The nanobody covers a mostly helical surface of its target, the co-chaperone DjlA N-terminal domain-containing protein from Comamonadaceae. Nonpolar side chains form a patch there, with charged residues and loops alongside.

Target sequence: MRSYPCNSPRAAARVVALTALADGHISPSELGALDRLEAAARLGLSSAELQQVVQHLSEDLVATAYAQWGTACQIDPAVLQSLMAEVTDPALRVVTLELCAQVAQADFHVTDAEHGLVRTASRRWSLDDPLLQPPR

Starting nanobody: QVQLVESGGGMVQPGGSLRLSCAASGFTFSNYLMSWVRRAPGKGPEWVSVISSSTGFSSYADSVEGRFTISRDNAKNTLYLQMNSLKPEDTALYYCARYKRLDYSEPDYWGQGTQVTVSS

Predicted complex (target, then binder):
Amino acid sequence: MRSYPCNSPRAAARVVALTALADGHISPSELGALDRLEAAARLGLSSAELQQVVQHLSEDLVATAYAQWGTACQIDPAVLQSLMAEVTDPALRVVTLELCAQVAQADFHVTDAEHGLVRTASRRWSLDDPLLQPPR
Amino acid sequence: QVQLVESGGGMVQPGGSLRLSCAASGFTFSNYLMSWVRRAPGKGPEWVSVISSSTGFSSYADSVEGRFTISRDNAKNTLYLQMNSLKPEDTALYYCARYKRLDYSEPDYWGQGTQVTVSS
């Protein structure tokens, strides 16, 4: 896994991209959801920069995940932890998880893997998770 | 023009509760992360809490976690802070603040603030 500067737009975007790649592949529907949600602009990236983050994450996951679990479509918890360690600002964590949840909800067929990632990230970052305890 | 108007402050005894409100106008409220920031006498700004634009994710400073609850009503363009179990160290001017969509390191607009005083 390559590294990005702590609290950089690319670091936050990679957490969102991981949600879109939760089953090991990004679908055209998930790419469309990122565009409709204006994910790049909301994180301070150009569309091209977000596409690069997604492509680089996909390449890094293939290099790592193929060796560890080539038939399984599960994200290694150590990968999630390493990406989340690059985002420490509370406001950036909140917007990042909001985007993750919105990507997961934008498809009519939200996967258990996407929900699992949002729950894990919420617990890891000590955020109030709206999927477990939604605010009014 | 962006406006943030806080209300609901006042004087309360230790252990008491207050609910702050912030009326927002001049921007699409539901597109922005919102926060509460406070300034105690003789101190600089202290971040208190932040809430996501529409999904309800929130985070708190350690000093208020478990006692304060941030919420928002996007239909009413209003941000809230429920403050329970208030302590004298919570005495401060409380500001409603908006984050930029491109830079989440600090807010870009602040209200005038509402005074909260906790004393026996």
């Amino acid at each position: 896994m390559r590294s990005y500067p702590c609290n950089s737009p690319r670091a936050a975007a990679r957490v969102v991209a991981l949600t879109a790649l939760a089953d090991g592949h990004i679908s055209p529907s998930e790419l469309g959801a990122l565009d409709r949600l204006e994910a790049a602009a909301r994180l301070g990236l150009s569309s091209a920069e977000l596409q690069q983050v997604v492509q680089h994450l996909s390449e890094d996951l293939v290099a790592t995940a193929y060796a560890q679990w080539g038939t399984a479509c599960q994200i290694d918890p150590a990968v999630l932890q390493s990406l989340m360690a690059e985002v420490t600002d509370p406001a950036l964590r909140v917007v990042t998880l909001e985007l993750c949840a919105q990507v997961a909800q934008a498809d009519f067929h939200v996967t258990d893997a996407e929900h699992g990632l949002v729950r894990t990230a919420s617990r890891r970052w000590s955020l109030d998770d709206p999927l477990l305890q939604p605010p009014r | 023009q962006v406006q943030l108007v806080e209300s609901g402050g006042g004087m309360v005894q230790p252990g008491g509760s207050l609910r702050l409100s912030c009326a927002a106008s001049g921007f699409t409220f539901s597109n922005y992360l919102m926060s509460w920031v406070r300034r105690a006498p003789g101190k600089g700004p202290e971040w208190v809490s932040v809430i996501s634009s529409s999904t309800g994710f929130s985070s708190y400073a350690d000093s208020v976690e478990g006692r304060f609850t941030i919420s928002r009503d996007n239909a009413k363009n209003t941000l809230y802070l429920q403050m329970n179990s208030l302590k004298p160290e919570d005495t401060a001017l409380y500001y409603c603040a908006r984050y930029k969509r491109l830079d989440y390191s600090e807010p870009d607009y602040w209200g005038q603030g509402t005074q909260v005083t906790v004393s026996s």

All structures and outcomes here are computed predictions, untested by experiment. Numbering runs sequentially along each chain rather than following an antibody scheme. Each design edits the current lead, initially the starting nanobody, so edited residues always belong to the binder.

## Design 1: positions 33 and 101

Leu33 in CDR1 rests against target Ala91, Val94 and Val95. Arg101 in CDR3 forms a salt bridge with target Glu38, near the like-charged Arg42. What happens to binding with Leu33 to Met and Arg101 to Asp?

Result: Predicted binding gets much weaker, and no reliable complex emerges. Aspartate may turn attraction to Glu38 into repulsion, though methionine could share the blame.

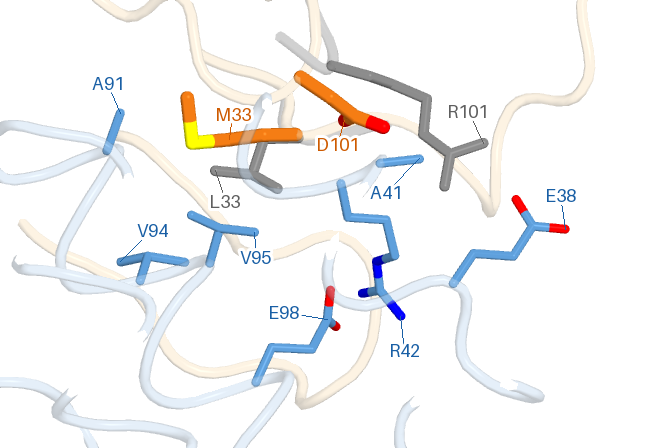
Leu33 to Met and Arg101 to Asp are overlaid on the lead's pose, with old side chains gray, new ones orange and target residues, including Glu38, Arg42 and Val94, blue. Each close-up shows one of several predicted models, with close polar atoms joined by dashes; only those that persist from model to model count as bonds in the text.

## Design 2: positions 53 and 104

Ser53 in CDR2 hydrogen-bonds to target Glu98 through backbone and side chain. Tyr104 in CDR3 bonds to the backbone of target Arg42 and lies against Ala91, Leu92 and Val95. Is Ser53 to Gly with Tyr104 to Trp affinity-enhancing, affinity-reducing or affinity-neutral?

Result: Strongly affinity-reducing in the prediction, with no dependable placement. The missing hydroxyls or the larger ring could be responsible.

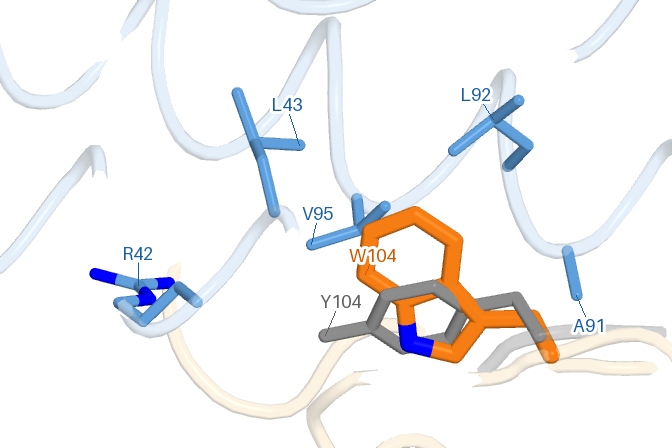
Tyr104 to Trp is overlaid on the lead's pose beside target Arg42, Leu92 and Val95.

## Design 3: position 55

Thr55 in CDR2 hydrogen-bonds to target Glu98 and touches Gln102. What does Thr55 to Tyr do to binding?

Result: Nothing notable; predicted binding holds steady, and the lead stays. Tyrosine contacts target Glu98, Ala101, Gln102 and Leu131 and hydrogen-bonds to Gln105. Losses probably offset this: binder positions 52 and 55 stop bonding to Glu98, and Arg101 loses its salt bridge.

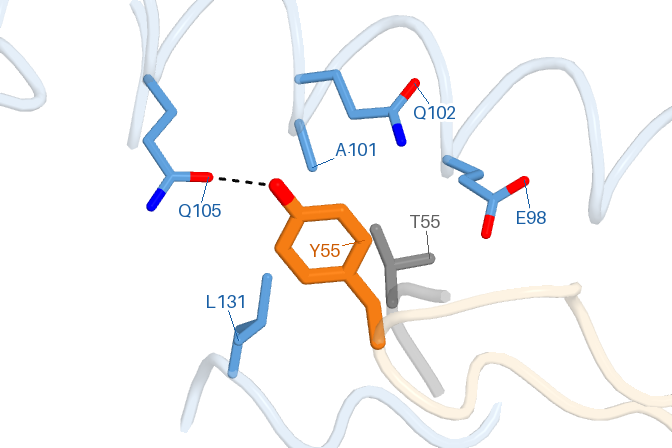
Thr55 to Tyr is shown with target Glu98, Gln102, Gln105 and Leu131.

## Design 4: positions 104 and 105

Tyr104 links the target's nonpolar patch to its Arg42 backbone, while Ser105 only grazes target Asp89. Is Tyr104 to Asn with Ser105 to Asp a help, a hindrance or neither?

Result: A large predicted hindrance, leaving the pose uncertain. Asparagine probably covers the patch poorly, and aspartate may repel Asp89, but their effects cannot be separated.

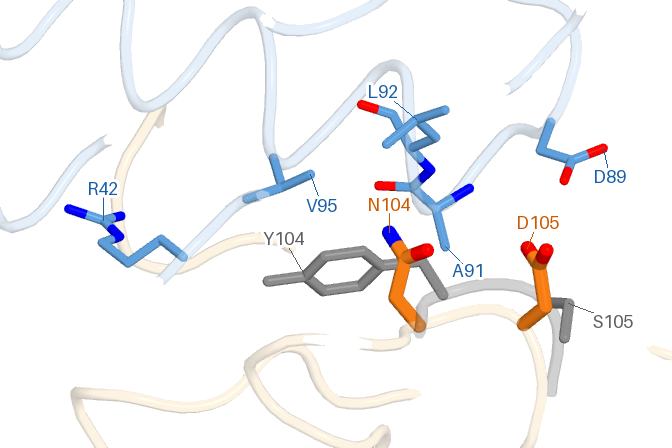
Tyr104 to Asn and Ser105 to Asp are overlaid on the lead's pose near target Arg42, Asp89 and Leu92.

## Design 5: position 52

Ser52 in CDR2 sits against target Glu98 and hydrogen-bonds to it. Does the Ser52 to Tyr variant bind less or more avidly than the current lead?

Result: Far less avidly, as modelled, with no convincing bound arrangement. A ring probably cannot fit where the small serine meets Glu98.

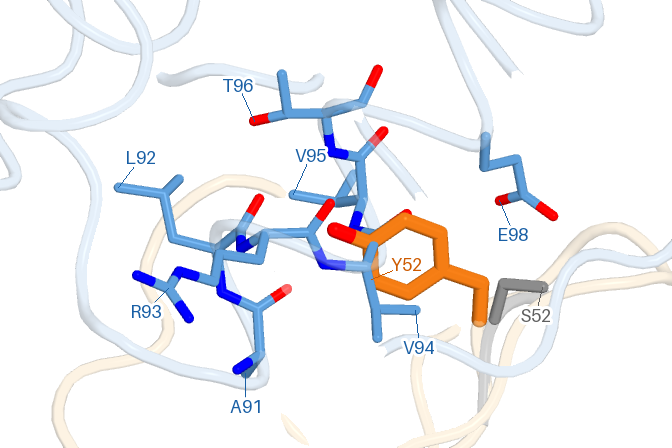
Ser52 to Tyr is overlaid on the lead's pose against target Val94, Val95 and Glu98.

## Design 6: position 53

Ser53 offers both its hydroxyl and its backbone to target Glu98. With Ser53 to Gly alone, is binding increased, decreased or unchanged?

Result: Predicted binding is greatly decreased, and the nanobody cannot be placed reliably. This edit is thus damaging even without the tryptophan of design 2. Glycine removes the hydroxyl and may also loosen the loop.

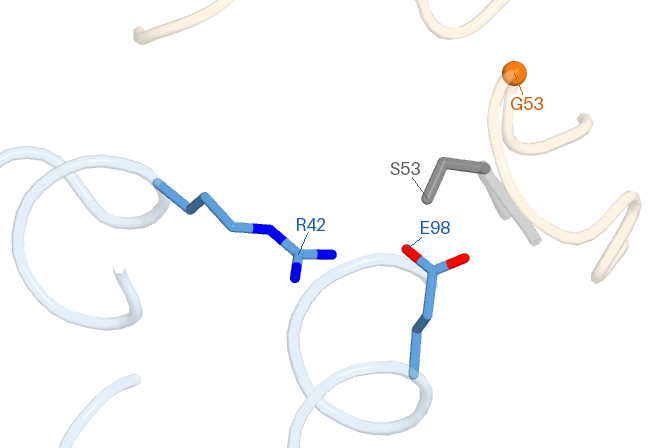
Ser53 to Gly is shown with target Arg42 and Glu98.

## Design 7: position 54

Ser54 in CDR2 hydrogen-bonds to target Glu98 and Gln102. What happens if we go with Ser54 to Lys?

Result: Computed binding gets much weaker, with no trustworthy contacts to inspect. Lysine might seem a natural partner for Glu98, but repulsion from nearby target Arg42 could outweigh that attraction.

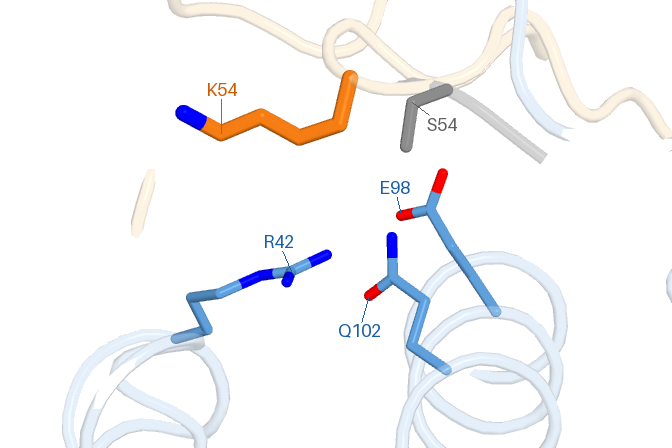
Ser54 to Lys appears with target Arg42, Glu98 and Gln102.

## Design 8: position 104

Tyr104 covers target Ala91, Leu92 and Val95 while bonding to the Arg42 backbone. Does Tyr104 to Ile count as affinity-enhancing, affinity-reducing or affinity-neutral?

Result: It is predicted to be sharply affinity-reducing, and the pose is unresolved. Nonpolar character alone seems insufficient, since isoleucine lacks tyrosine's reach, flat ring and hydroxyl.

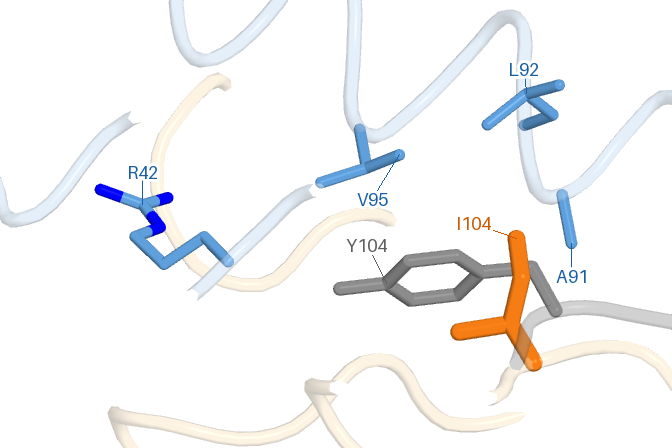
Tyr104 to Ile is overlaid on the lead's pose by target Arg42, Ala91, Leu92 and Val95.

## Design 9: position 58

Ser58 in CDR2 makes a backbone-to-backbone hydrogen bond with target Asp128. What does Ser58 to His do to binding?

Result: It greatly weakens predicted binding, giving no credible complex. The backbone contact does not explain this, because histidine has the same backbone groups.

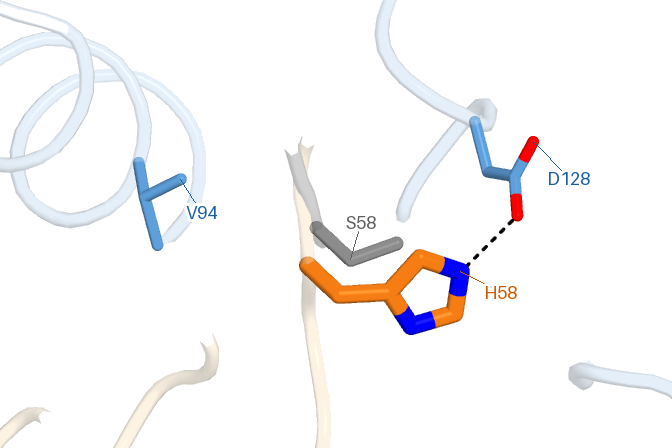
Ser58 to His is shown with target Val94 and Asp128.

## Design 10: position 58

Ser58 meets the target's loop at Asp128 through its backbone. Is a smaller substitution, Ser58 to Val, a help, a hindrance or neither?

Result: A major hindrance in the prediction, again without a settled pose. Perhaps even modest added bulk disturbs the shape of CDR2.

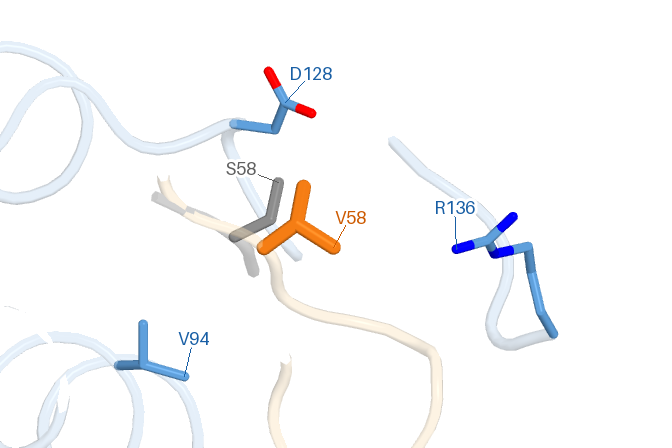
Ser58 to Val appears with target Val94, Asp128 and Arg136.

## Design 11: positions 56 and 58

Gly56 in CDR2 brushes target Asp128 and Pro130, near Ser58's backbone bond. With Gly56 to Ile and Ser58 to Lys, does the nanobody bind less or more avidly?

Result: Much less avidly, by computation, and its position is uncertain. This fits the other Ser58 replacements, although losing glycine's flexibility may contribute.

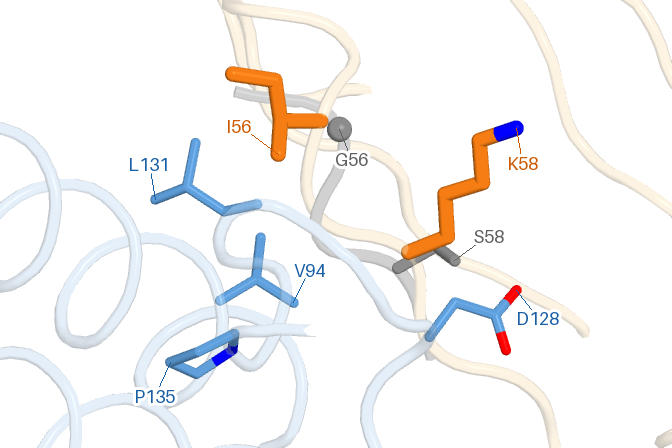
Gly56 to Ile and Ser58 to Lys are shown with target Val94, Asp128 and Leu131.

## Design 12: position 55

Thr55 bonds to target Glu98 through backbone and hydroxyl and leans on Gln102. Does Thr55 to Leu leave binding increased, decreased or unchanged?

Result: Predicted binding is increased, and this becomes the current lead. Leucine keeps the backbone bond and lies against Glu98 and Gln102. Binder Val50, Ser52 and Phe57 gain contact with target Val94, while the side-chain hydrogen bonds from positions 54 and 55 disappear. Closer seating on the nonpolar patch plausibly outweighs those losses.

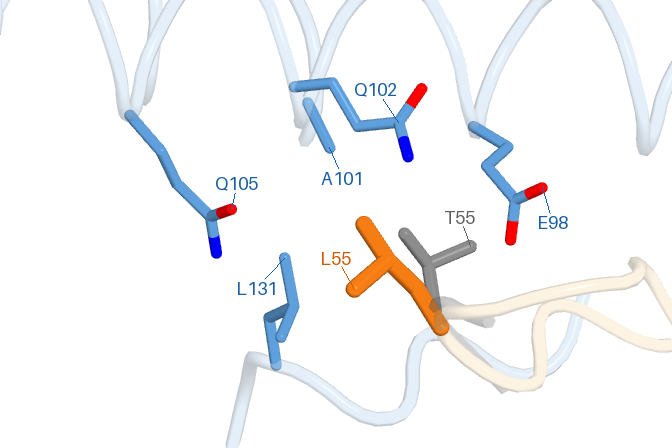
Thr55 to Leu is shown with target Glu98, Ala101 and Gln102.

## Design 13: position 56

In the current lead, Gly56 skims target Glu98, Asp128 and Pro130. What happens to binding with Gly56 to Phe?

Result: Modelled binding gets weaker, so glycine stays. The ring only grazes target Glu98 and Arg136, while binder Ser52 loses contact with target Val94, and binder Phe57 with target Val118. The bulk seems to shift the loop while burying little surface.

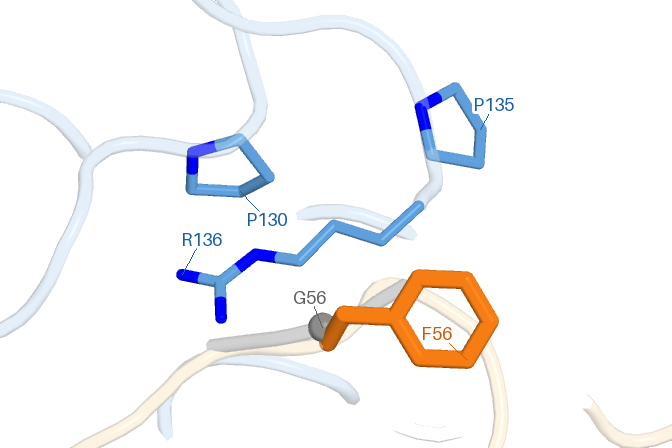
Gly56 to Phe appears with target Pro130, Pro135 and Arg136.

## Design 14: positions 54 and 102

Ser54 now bonds to target Glu98 only through its backbone, and Leu102 in CDR3 scarcely reaches target Ala41. Is Ser54 to Gln with Leu102 to Gly affinity-enhancing, affinity-reducing or affinity-neutral?

Result: Strongly affinity-enhancing, as predicted, and both edits enter the current lead. Gln54 retains the backbone bond, and Gly102 lightly contacts target Ala41 through Gly44. Binder Arg101 settles against target Arg42, and binder Phe57 against target Leu131. Glycine may let CDR3 approach more closely, and glutamine avoids lysine's charge, but neither edit can be credited alone.

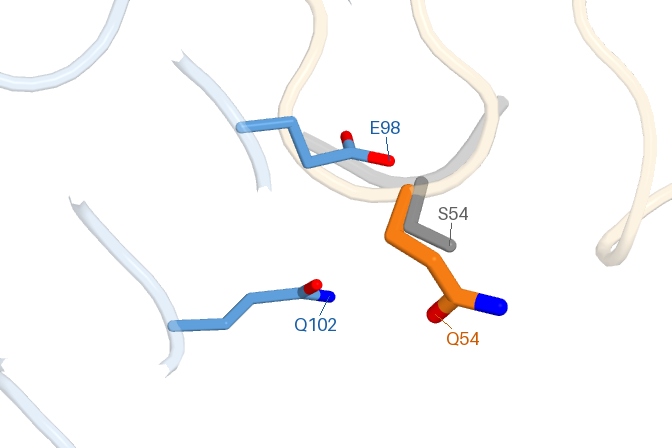
Ser54 to Gln is shown with target Glu98 and Gln102.

## Design 15: position 57

Phe57 in CDR2 nestles among target Val94, Leu97, Glu98, Ala101, Val118 and Asp129 through Leu131. What does Phe57 to Ile do to binding?

Result: It strengthens predicted binding and joins the current lead. Isoleucine contacts target Val94, Leu97, Glu98, Leu127 and Pro130. Binder Ser52 loses contact with Val94, and Ser58 loses its bond to target Asp128. The branched side chain may fit more comfortably, though the contacts alone do not explain the gain.

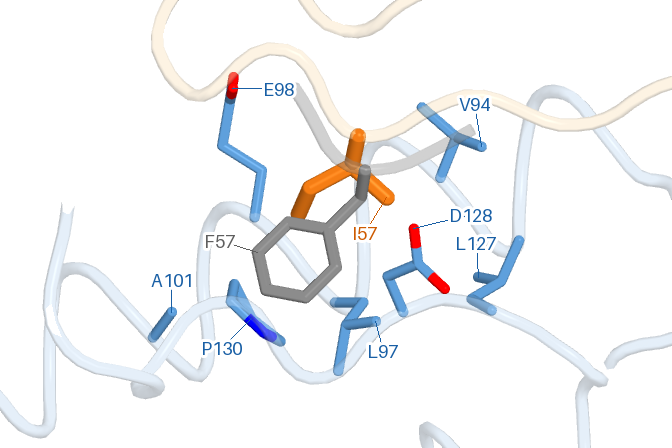
Phe57 to Ile appears with target Val94, Leu97, Leu127 and Pro130.

## Design 16: position 104

Tyr104 still covers target Ala91, Leu92 and Val95, and both it and Gly102 now bond to the target's Arg42 backbone. Is Tyr104 to Asp a help, a hindrance or neither?

Result: A large hindrance to predicted binding, so tyrosine stays. Aspartate touches Ala91 and Leu92 and bonds to the Leu92 backbone, but sits near negatively charged target Asp89. The bonds to Arg42 vanish, and neither position 104 nor binder Leu33 rests on Val95 any longer. Repulsion and poorer coverage probably both contribute.

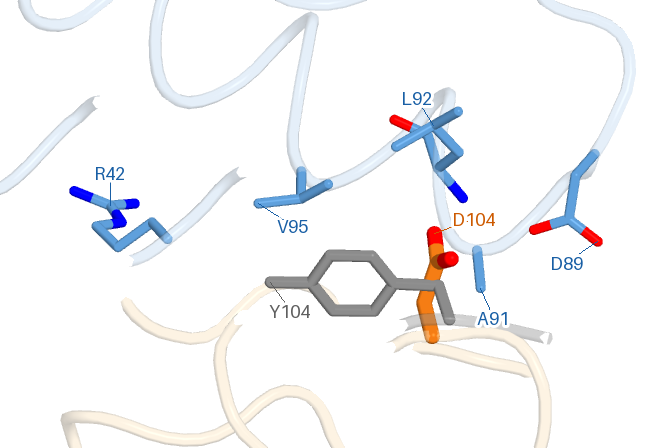
Tyr104 to Asp is shown with target Arg42, Asp89, Leu92 and Val95.

## What the target wants

Design 15 is the best overall, with far better predicted binding than the start. It carries Ser54 to Gln, Thr55 to Leu, Phe57 to Ile and Leu102 to Gly.

Final sequence: QVQLVESGGGMVQPGGSLRLSCAASGFTFSNYLMSWVRRAPGKGPEWVSVISSQLGISSYADSVEGRFTISRDNAKNTLYLQMNSLKPEDTALYYCARYKRGDYSEPDYWGQGTQVTVSS

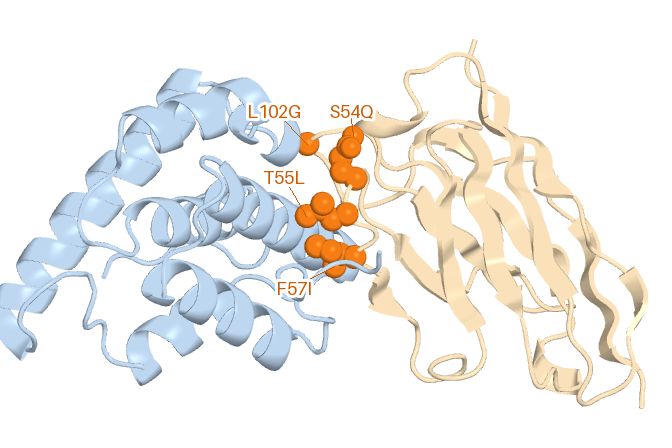
The final complex shows the target in pale blue and the binder in pale orange, with side chains that differ from the start as orange spheres.

The predictions favor a CDR2 that holds target Glu98 with small hydroxyl side chains at 52 and 53 and backbone bonds from 53 through 55. Aliphatic side chains suit positions 55 and 57, with leucine against target Glu98 and Gln102, and isoleucine against Val94, Leu97 and the neighboring loop. Binder Leu33, Trp47, Val50 and Tyr99 cover the nonpolar patch of target Pro90, Ala91, Val94 and Val95, though none is varied alone.

In CDR3, they favor tyrosine at 104, which both covers that patch and reaches the target's Arg42 backbone. Arginine at 101, facing target Glu38, and glycine at 102 together with glutamine at 54 are supported only by paired edits.

The predictions argue against bulk at binder positions 52 and 56, glycine at 53, lysine at 54, anything larger than serine at 58, and replacing Tyr104, whether with a shorter nonpolar side chain or with an acid beside target Asp89.